User: A phenylalanine on a helix of MazF, an mRNA interferase from Exiguobacterium, sits where both helices of a 75-residue minibinder meet it.

The target is: MSSSLNQLQRPLVGEIGYIDFDPSAGSEIQKRRPAIVISQNDFNRTGFCIICPITHTERPLFVRIPDGLPVEGYINVIQAKSIDWRARRWKRTTTCPVEVLEQVQEIVAVAILGECSIIRT

The starting binder is: GEKARRMAAIKAKLQKLSIAFIKTIKEYMRRAEIAENAGDDAEYKKTHKAFGEYVTRELAKMNKLLLQLLDIMAE

In silico complex, binder last:
């Protein structure tokens, strides 16, 4: 049987789209959830990407999705995950404003780049 | 202060993890590219699997540390 996953578009950094829900949730029904791609395009060529889930729960550090985009909510920066974007059937919806992406990357980059404005205080 | 010291300790740990993380993912990506270019499917699959497992484990550590930092900030 051929894999249908070869026709999926590679995620690009800053894209907001949908992925298949984590099967560990115990549900037999597959659910799609929105996420933002924060990994650089070179990383994404590996078949993996790092995403932050988008949730309706507001918390400190979470970055609000601006009005006017087809996806609503808050970017969950404390739940960054690596996904196999072919297996999780990544589908792009939009690209977030660069200012939003930079905020998310700055927070998550405490873990990657060692610099984040929130921990300087 | 004690709050600032605790936050600085978490930041230092995140920084160390980040440095190791960047170095290691670059090495995995290099190995995978070499295997792919050589047509070494067995080595490519092995490297790809190890890369995914490594990234997953390290992101979990980083997420836990970020949650701890968030908790200290809320005190």
């Amino acid at each position: 049987m051929s894999s249908s996953l070869n026709q999926l578009q590679r995620p690009l950094v800053g894209e907001i789209g949908y992925i298949d829900f984590d099967p560990s949730a115990g549900s037999e029904i597959q659910k799609r959830r929105p996420a933002i791609v924060i990994s650089q395009n070179d990383f994404n060529r590996t078949g993996f990407c790092i995403i932050c889930p988008i949730t309706h729960t507001e918390r400190p550090l979470f970055v609000r999705i601006p009005d006017g985009l087809p996806v609503e909510g808050y970017i969950n920066v404390i739940q960054a995950k690596s996904i196999d974007w072919r297996a999780r059937r990544w589908k792009r919806t939009t690209t977030c404003p660069v200012e939003v992406l930079e905020q998310v990357q700055e927070i998550v980059a405490v873990a990657i780049l060692g610099e984040c404005s929130i921990i300087r205080t | 202060g004690e709050k600032a010291r605790r936050m600085a300790a978490i930041k230092a740990k995140l920084q160390k993890l980040s440095i190791a993380f960047i170095k290691t993912i670059k090495e995995y990506m290099r190995r995978a590219e070499i295997a792919e270019n050589a047509g070494d499917d067995a080595e490519y699959k092995k490297t790809h699997k190890a890369f995914g497992e490594y990234v997953t484990r390290e992101l979990a550590k980083m997420n836990k540390l970020l949650l701890q930092l968030l908790d200290i900030m809320a005190e």

What surrounds that residue?

Reply: Target F43 lies in a mostly nonpolar patch with T46, F48 and I50, and the site continues past I78 to a loop bearing P60 and L61. All structures and binding outcomes here are computed predictions, not assay results.

User: Call the best design so far the parent. Binder K11 rests against target I119. Would a variant with K to L at position 11 bind less well than the parent?

Reply: Yes, less well, by prediction. Leucine makes no lasting contact, perhaps because it lacks lysine's reach.

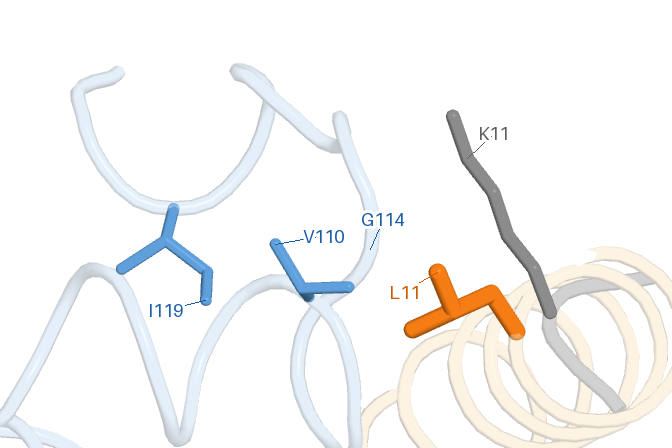
K to L at position 11, with the old side chain gray, the new one orange, and target V110, G114 and I119 blue. Here and below, any dashes link polar atoms that lie close in one sampled model; the description keeps to bonds found in a majority of the models.

User: Binder V55 contacts target F43, I50 and S82, while M73 grazes target L61 and I118. What do V to W at position 55 and M to I at position 73 do to binding?

Reply: They greatly weaken predicted binding, leaving no reliable bound arrangement. Tryptophan may overfill valine's space, though either mutation could be responsible.

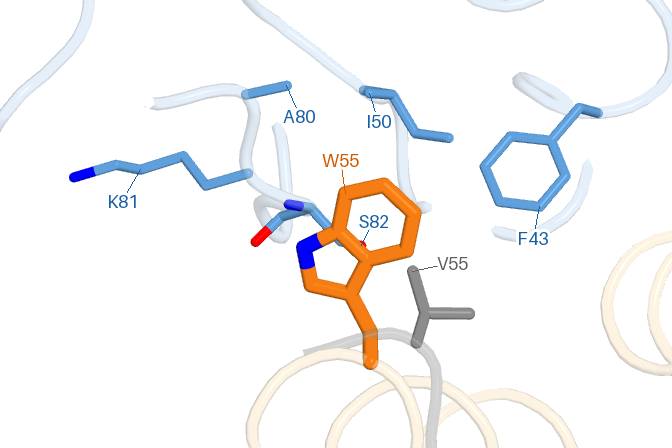
V to W at position 55, near target F43, I50 and S82.

User: Binder N63 contacts target I78 and Q79 and hydrogen-bonds to A80's backbone. Binder L70 meets target P60, L61 and I78. Estimate whether N to V at position 63 with L to Y at position 70 improves, impairs or maintains binding.

Reply: It likely impairs it severely, and the binder's placement becomes uncertain. Valine's side chain cannot hydrogen-bond, and tyrosine may crowd the loop.

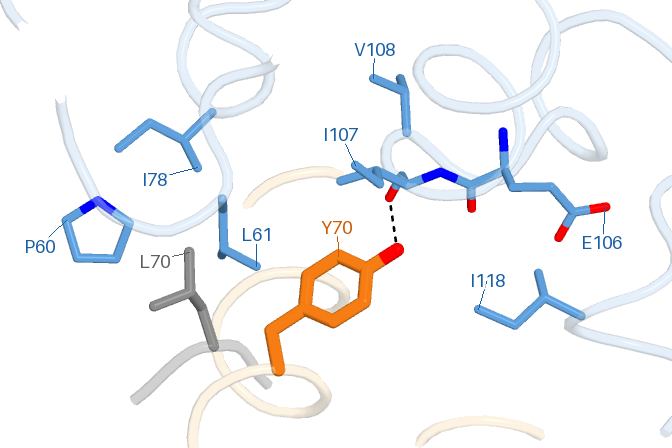
L to Y at position 70, near target P60, L61 and I78.

User: Take K to M at position 11, beside target I119, and N to M at position 63, the link to target A80. Is this variant a weaker or stronger partner?

Reply: Much weaker, the prediction suggests, with no dependable docking. Losing the hydrogen bond is a plausible cause, but the mutations are not separated.

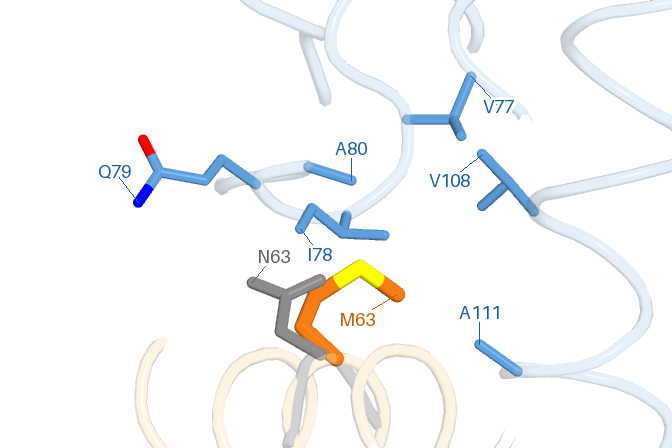
N to M at position 63, near target I78, Q79 and A80.

User: Binder L66 only brushes target V77, I78 and I107. Does L to F at position 66 do anything to binding at all?

Reply: Yes, it sharply weakens modelled binding, and no clear complex emerges. Despite the light contact, there may be no room for a rigid ring.

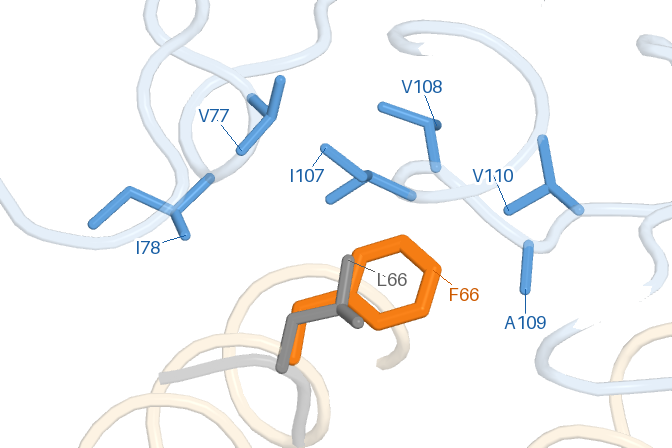
L to F at position 66, near target V77, I78 and I107.

User: Binder L59 nestles against target I50, A80, K81 and S82, and M73 skims target L61 and I118. With L to K at position 59 and M to E at position 73, how would the binder fare?

Reply: Likely far worse than the parent, with no trustworthy placement. Burying lysine's charge could be costly, though the glutamate may contribute.

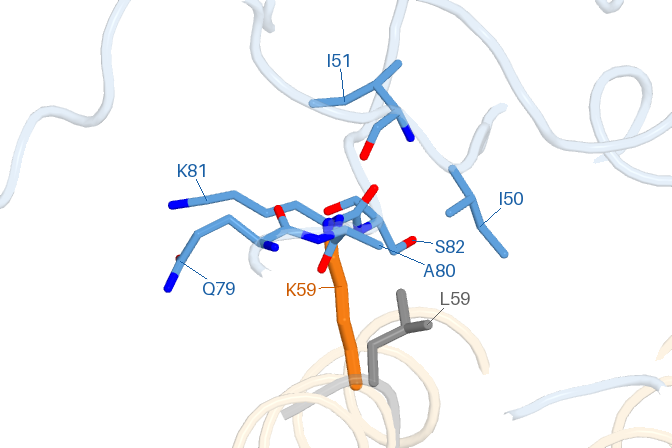
L to K at position 59, overlaid on the parent's pose, near target I50, A80, K81 and S82.

User: Binder F51 lies against target F43, T46 and F48. Would F to Y at position 51 bind less well than the parent?

Reply: Yes, far less well in the prediction, which finds no settled fit. Tyrosine adds only a hydroxyl, so this patch probably lacks room or a polar partner for it.

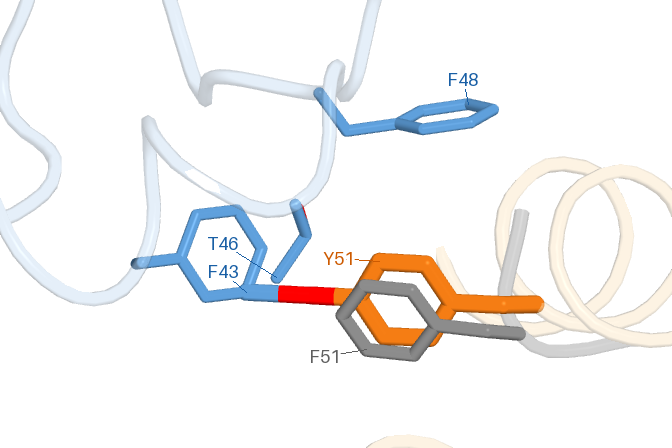
F to Y at position 51, near target F43, T46 and F48.

User: Binder M29 covers target D42, F43 and T46, and N63 bonds to target A80. What do M to L at position 29 and N to Y at position 63 do?

Reply: They weaken computed binding drastically, leaving the complex unresolved. Each replacement of N63 so far fares badly, which suggests the asparagine matters, but each comes with another mutation.

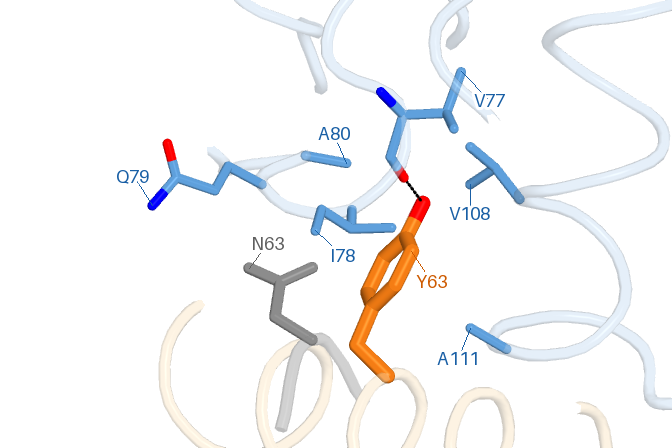
N to Y at position 63, near target I78, Q79 and A80.

User: Binder Q15 has no persistent target contact. Does Q to N at position 15 improve, impair or maintain binding?

Reply: It is predicted to impair it. The asparagine grazes target I119, binder F21 gains target V110, and binder I22 loses target I112. These shifts do not clearly explain the result.

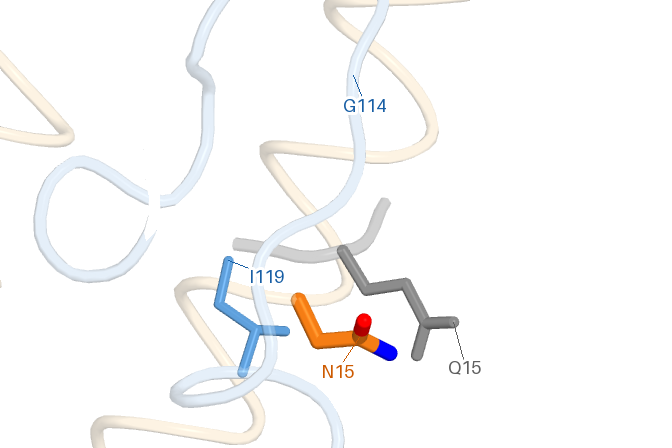
Q to N at position 15, near target G114 and I119.

User: On the binder's first helix, I22 contacts target I112 and I25 contacts target F43. Does I to G at position 22 with I to V at position 25 make a weaker or stronger partner?

Reply: Much stronger, it appears from the prediction, and this variant becomes the parent. Valine still meets F43, while glycine hardly reaches I112. Less bulk may let the helix settle better, though neither mutation can be credited alone.

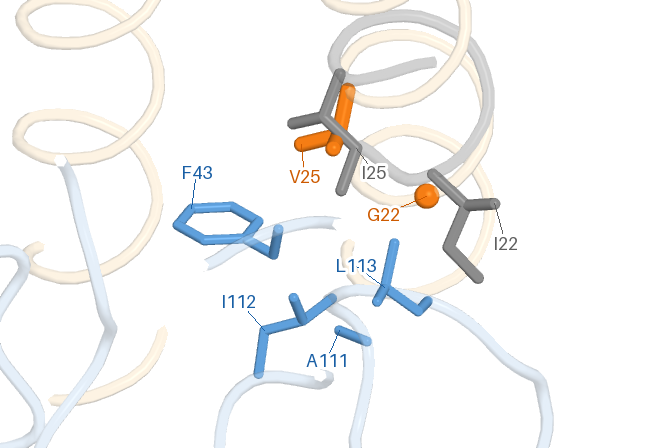
I to G at position 22 and I to V at position 25, near target F43 and I112.

User: Binder Q15 lacks a steady partner, while L70 leans on target P60, L61 and I78. Do Q to Y at position 15 and L to A at position 70 do anything at all?

Reply: Yes, they strengthen predicted binding, and both carry forward. Tyrosine finds no lasting contact, and alanine keeps P60 and L61. Binder L67 now meets target I78, and binder D71 forms a salt bridge with target R59. A smaller side chain may let the loop approach, though its effect is not isolated.

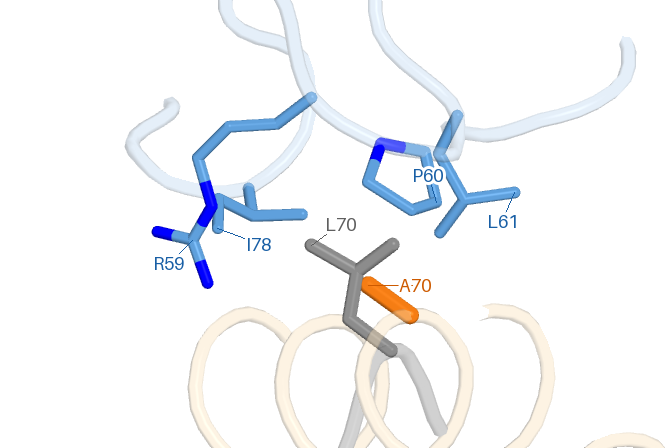
L to A at position 70, near target R59, P60, L61 and I78.

User: Binder H48 hydrogen-bonds to target T46's backbone and lies on target F48, while binder M62 has no regular contact. How would H to S at position 48 with M to I at position 62 fare?

Reply: Likely far worse than the parent. Serine only brushes F48, and isoleucine grazes target V108. Serine is probably too short to keep histidine's bond and packing, though isoleucine may also hurt.

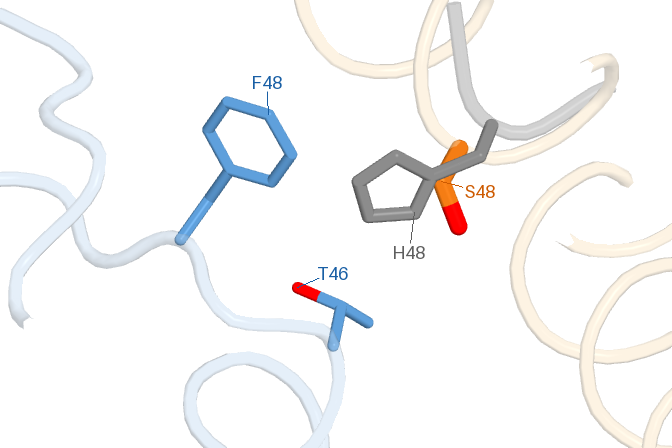
H to S at position 48, near target T46 and F48.

User: Binder L67 contacts target I78, and A70 contacts target P60 and L61. Would L to A at position 67 with A to R at position 70 bind less well?

Reply: Yes, much less well, as modelled. The new alanine scarcely reaches I78. Arginine touches P60, L61 and I78, but the salt bridge to target R59 disappears and binder M73 loses P60. Its bulk may push the loop away, and its charge may repel R59.

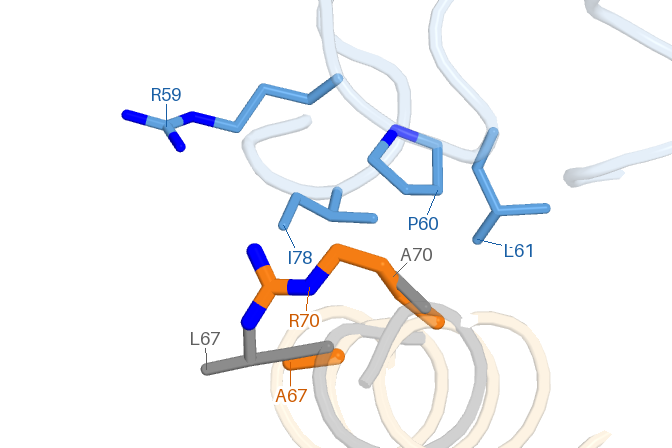
L to A at position 67 and A to R at position 70, near target R59, P60, L61 and I78.

User: Binder L14 has no stable contact, whereas L59 meets target I50 and A80 through S82. What do L to A at position 14 and L to F at position 59 do?

Reply: They are expected to weaken binding greatly. Alanine stays unengaged, and phenylalanine keeps only I50 and A80. Binder F51 loses target F48, and binder A70 loses target P60 and L61, so the ring may be levering the second helix away.

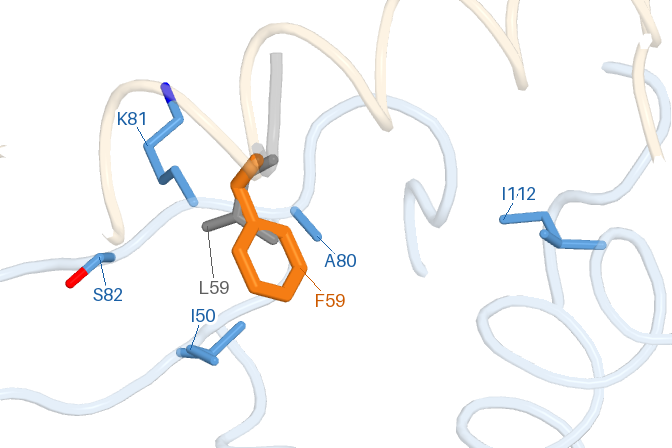
L to F at position 59, near target I50, A80, K81 and S82.

User: Binder A32 makes no consistent contact. Estimate the effect of A to L at position 32.

Reply: It improves predicted binding, and the parent takes it on. Leucine reaches target T46, probably extending the nonpolar surface beside binder M29.

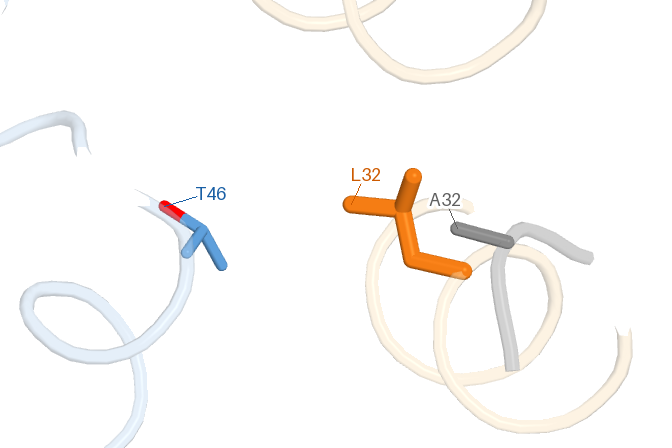
A to L at position 32, near target T46.

User: Is F to L at position 51, replacing the ring against target F43, T46 and F48, a weaker or stronger partner?

Reply: Apparently neither, by prediction, so the parent stays. Leucine touches the same residues. Together with the tyrosine result, this suggests that being nonpolar matters more here than being aromatic.

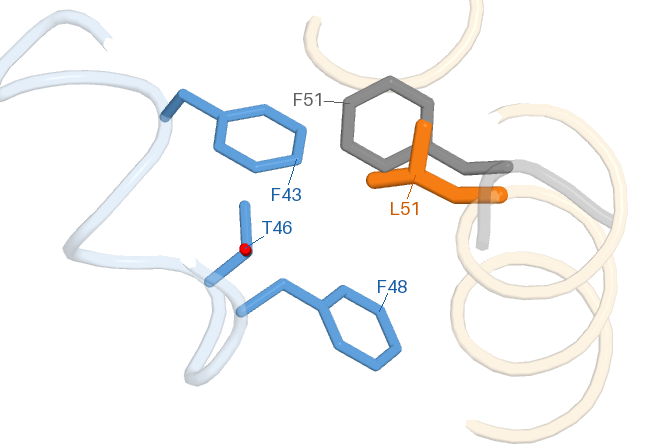
F to L at position 51, near target F43, T46 and F48.

User: Binder Y15 has no firm contact, and D71 pairs with target R59. Do Y to F at position 15 and D to L at position 71 do anything at all?

Reply: Not really. Computed binding holds steady, and the parent is kept. Neither new residue engages the target steadily, so the salt bridge seems dispensable.

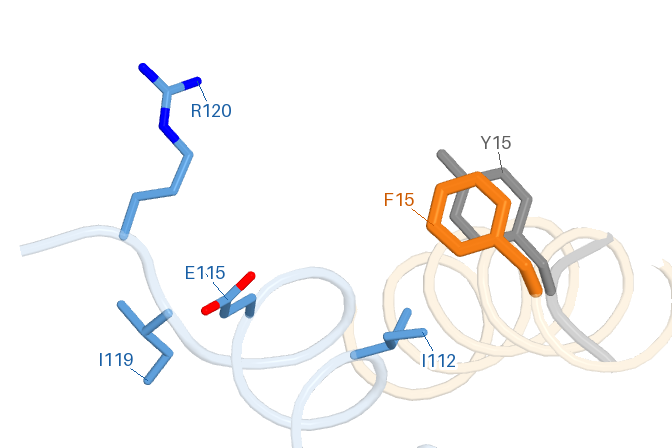
Y to F at position 15, near target I112, E115, I119 and R120.

User: Which design ranks best overall?

Reply: The variant with Y15, G22, V25, L32 and A70, which is predicted to bind far better than the start.

Its sequence is: GEKARRMAAIKAKLYKLSIAFGKTVKEYMRRLEIAENAGDDAEYKKTHKAFGEYVTRELAKMNKLLLQLADIMAE

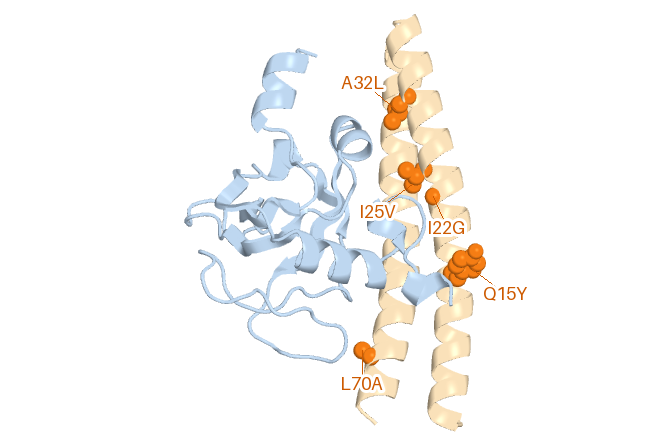
The whole final complex, with the target pale blue, the binder pale orange, and side chains that differ from the start as orange spheres.

User: What does this target want from a binder?

Reply: The predictions favor nonpolar side chains of closely matched size. Binder V25, M29, L32, F51 and V55 cover the patch around target F43 and T46, with leucine also accepted at position 51. Binder L59 sits on target I50 and A80, while L66, A70 and M73 meet the loop around target L61. Binder H48 and N63 hydrogen-bond to the target backbone and look worth keeping, as does lysine over leucine at position 11.

Smaller residues are favored at positions 22, 25 and 70, though that evidence comes from paired mutations. The predictions argue directly against tyrosine at 51 and phenylalanine at 66, and, less certainly, against large rings at 55, 59 and 70 or positive charge at 59 and 70.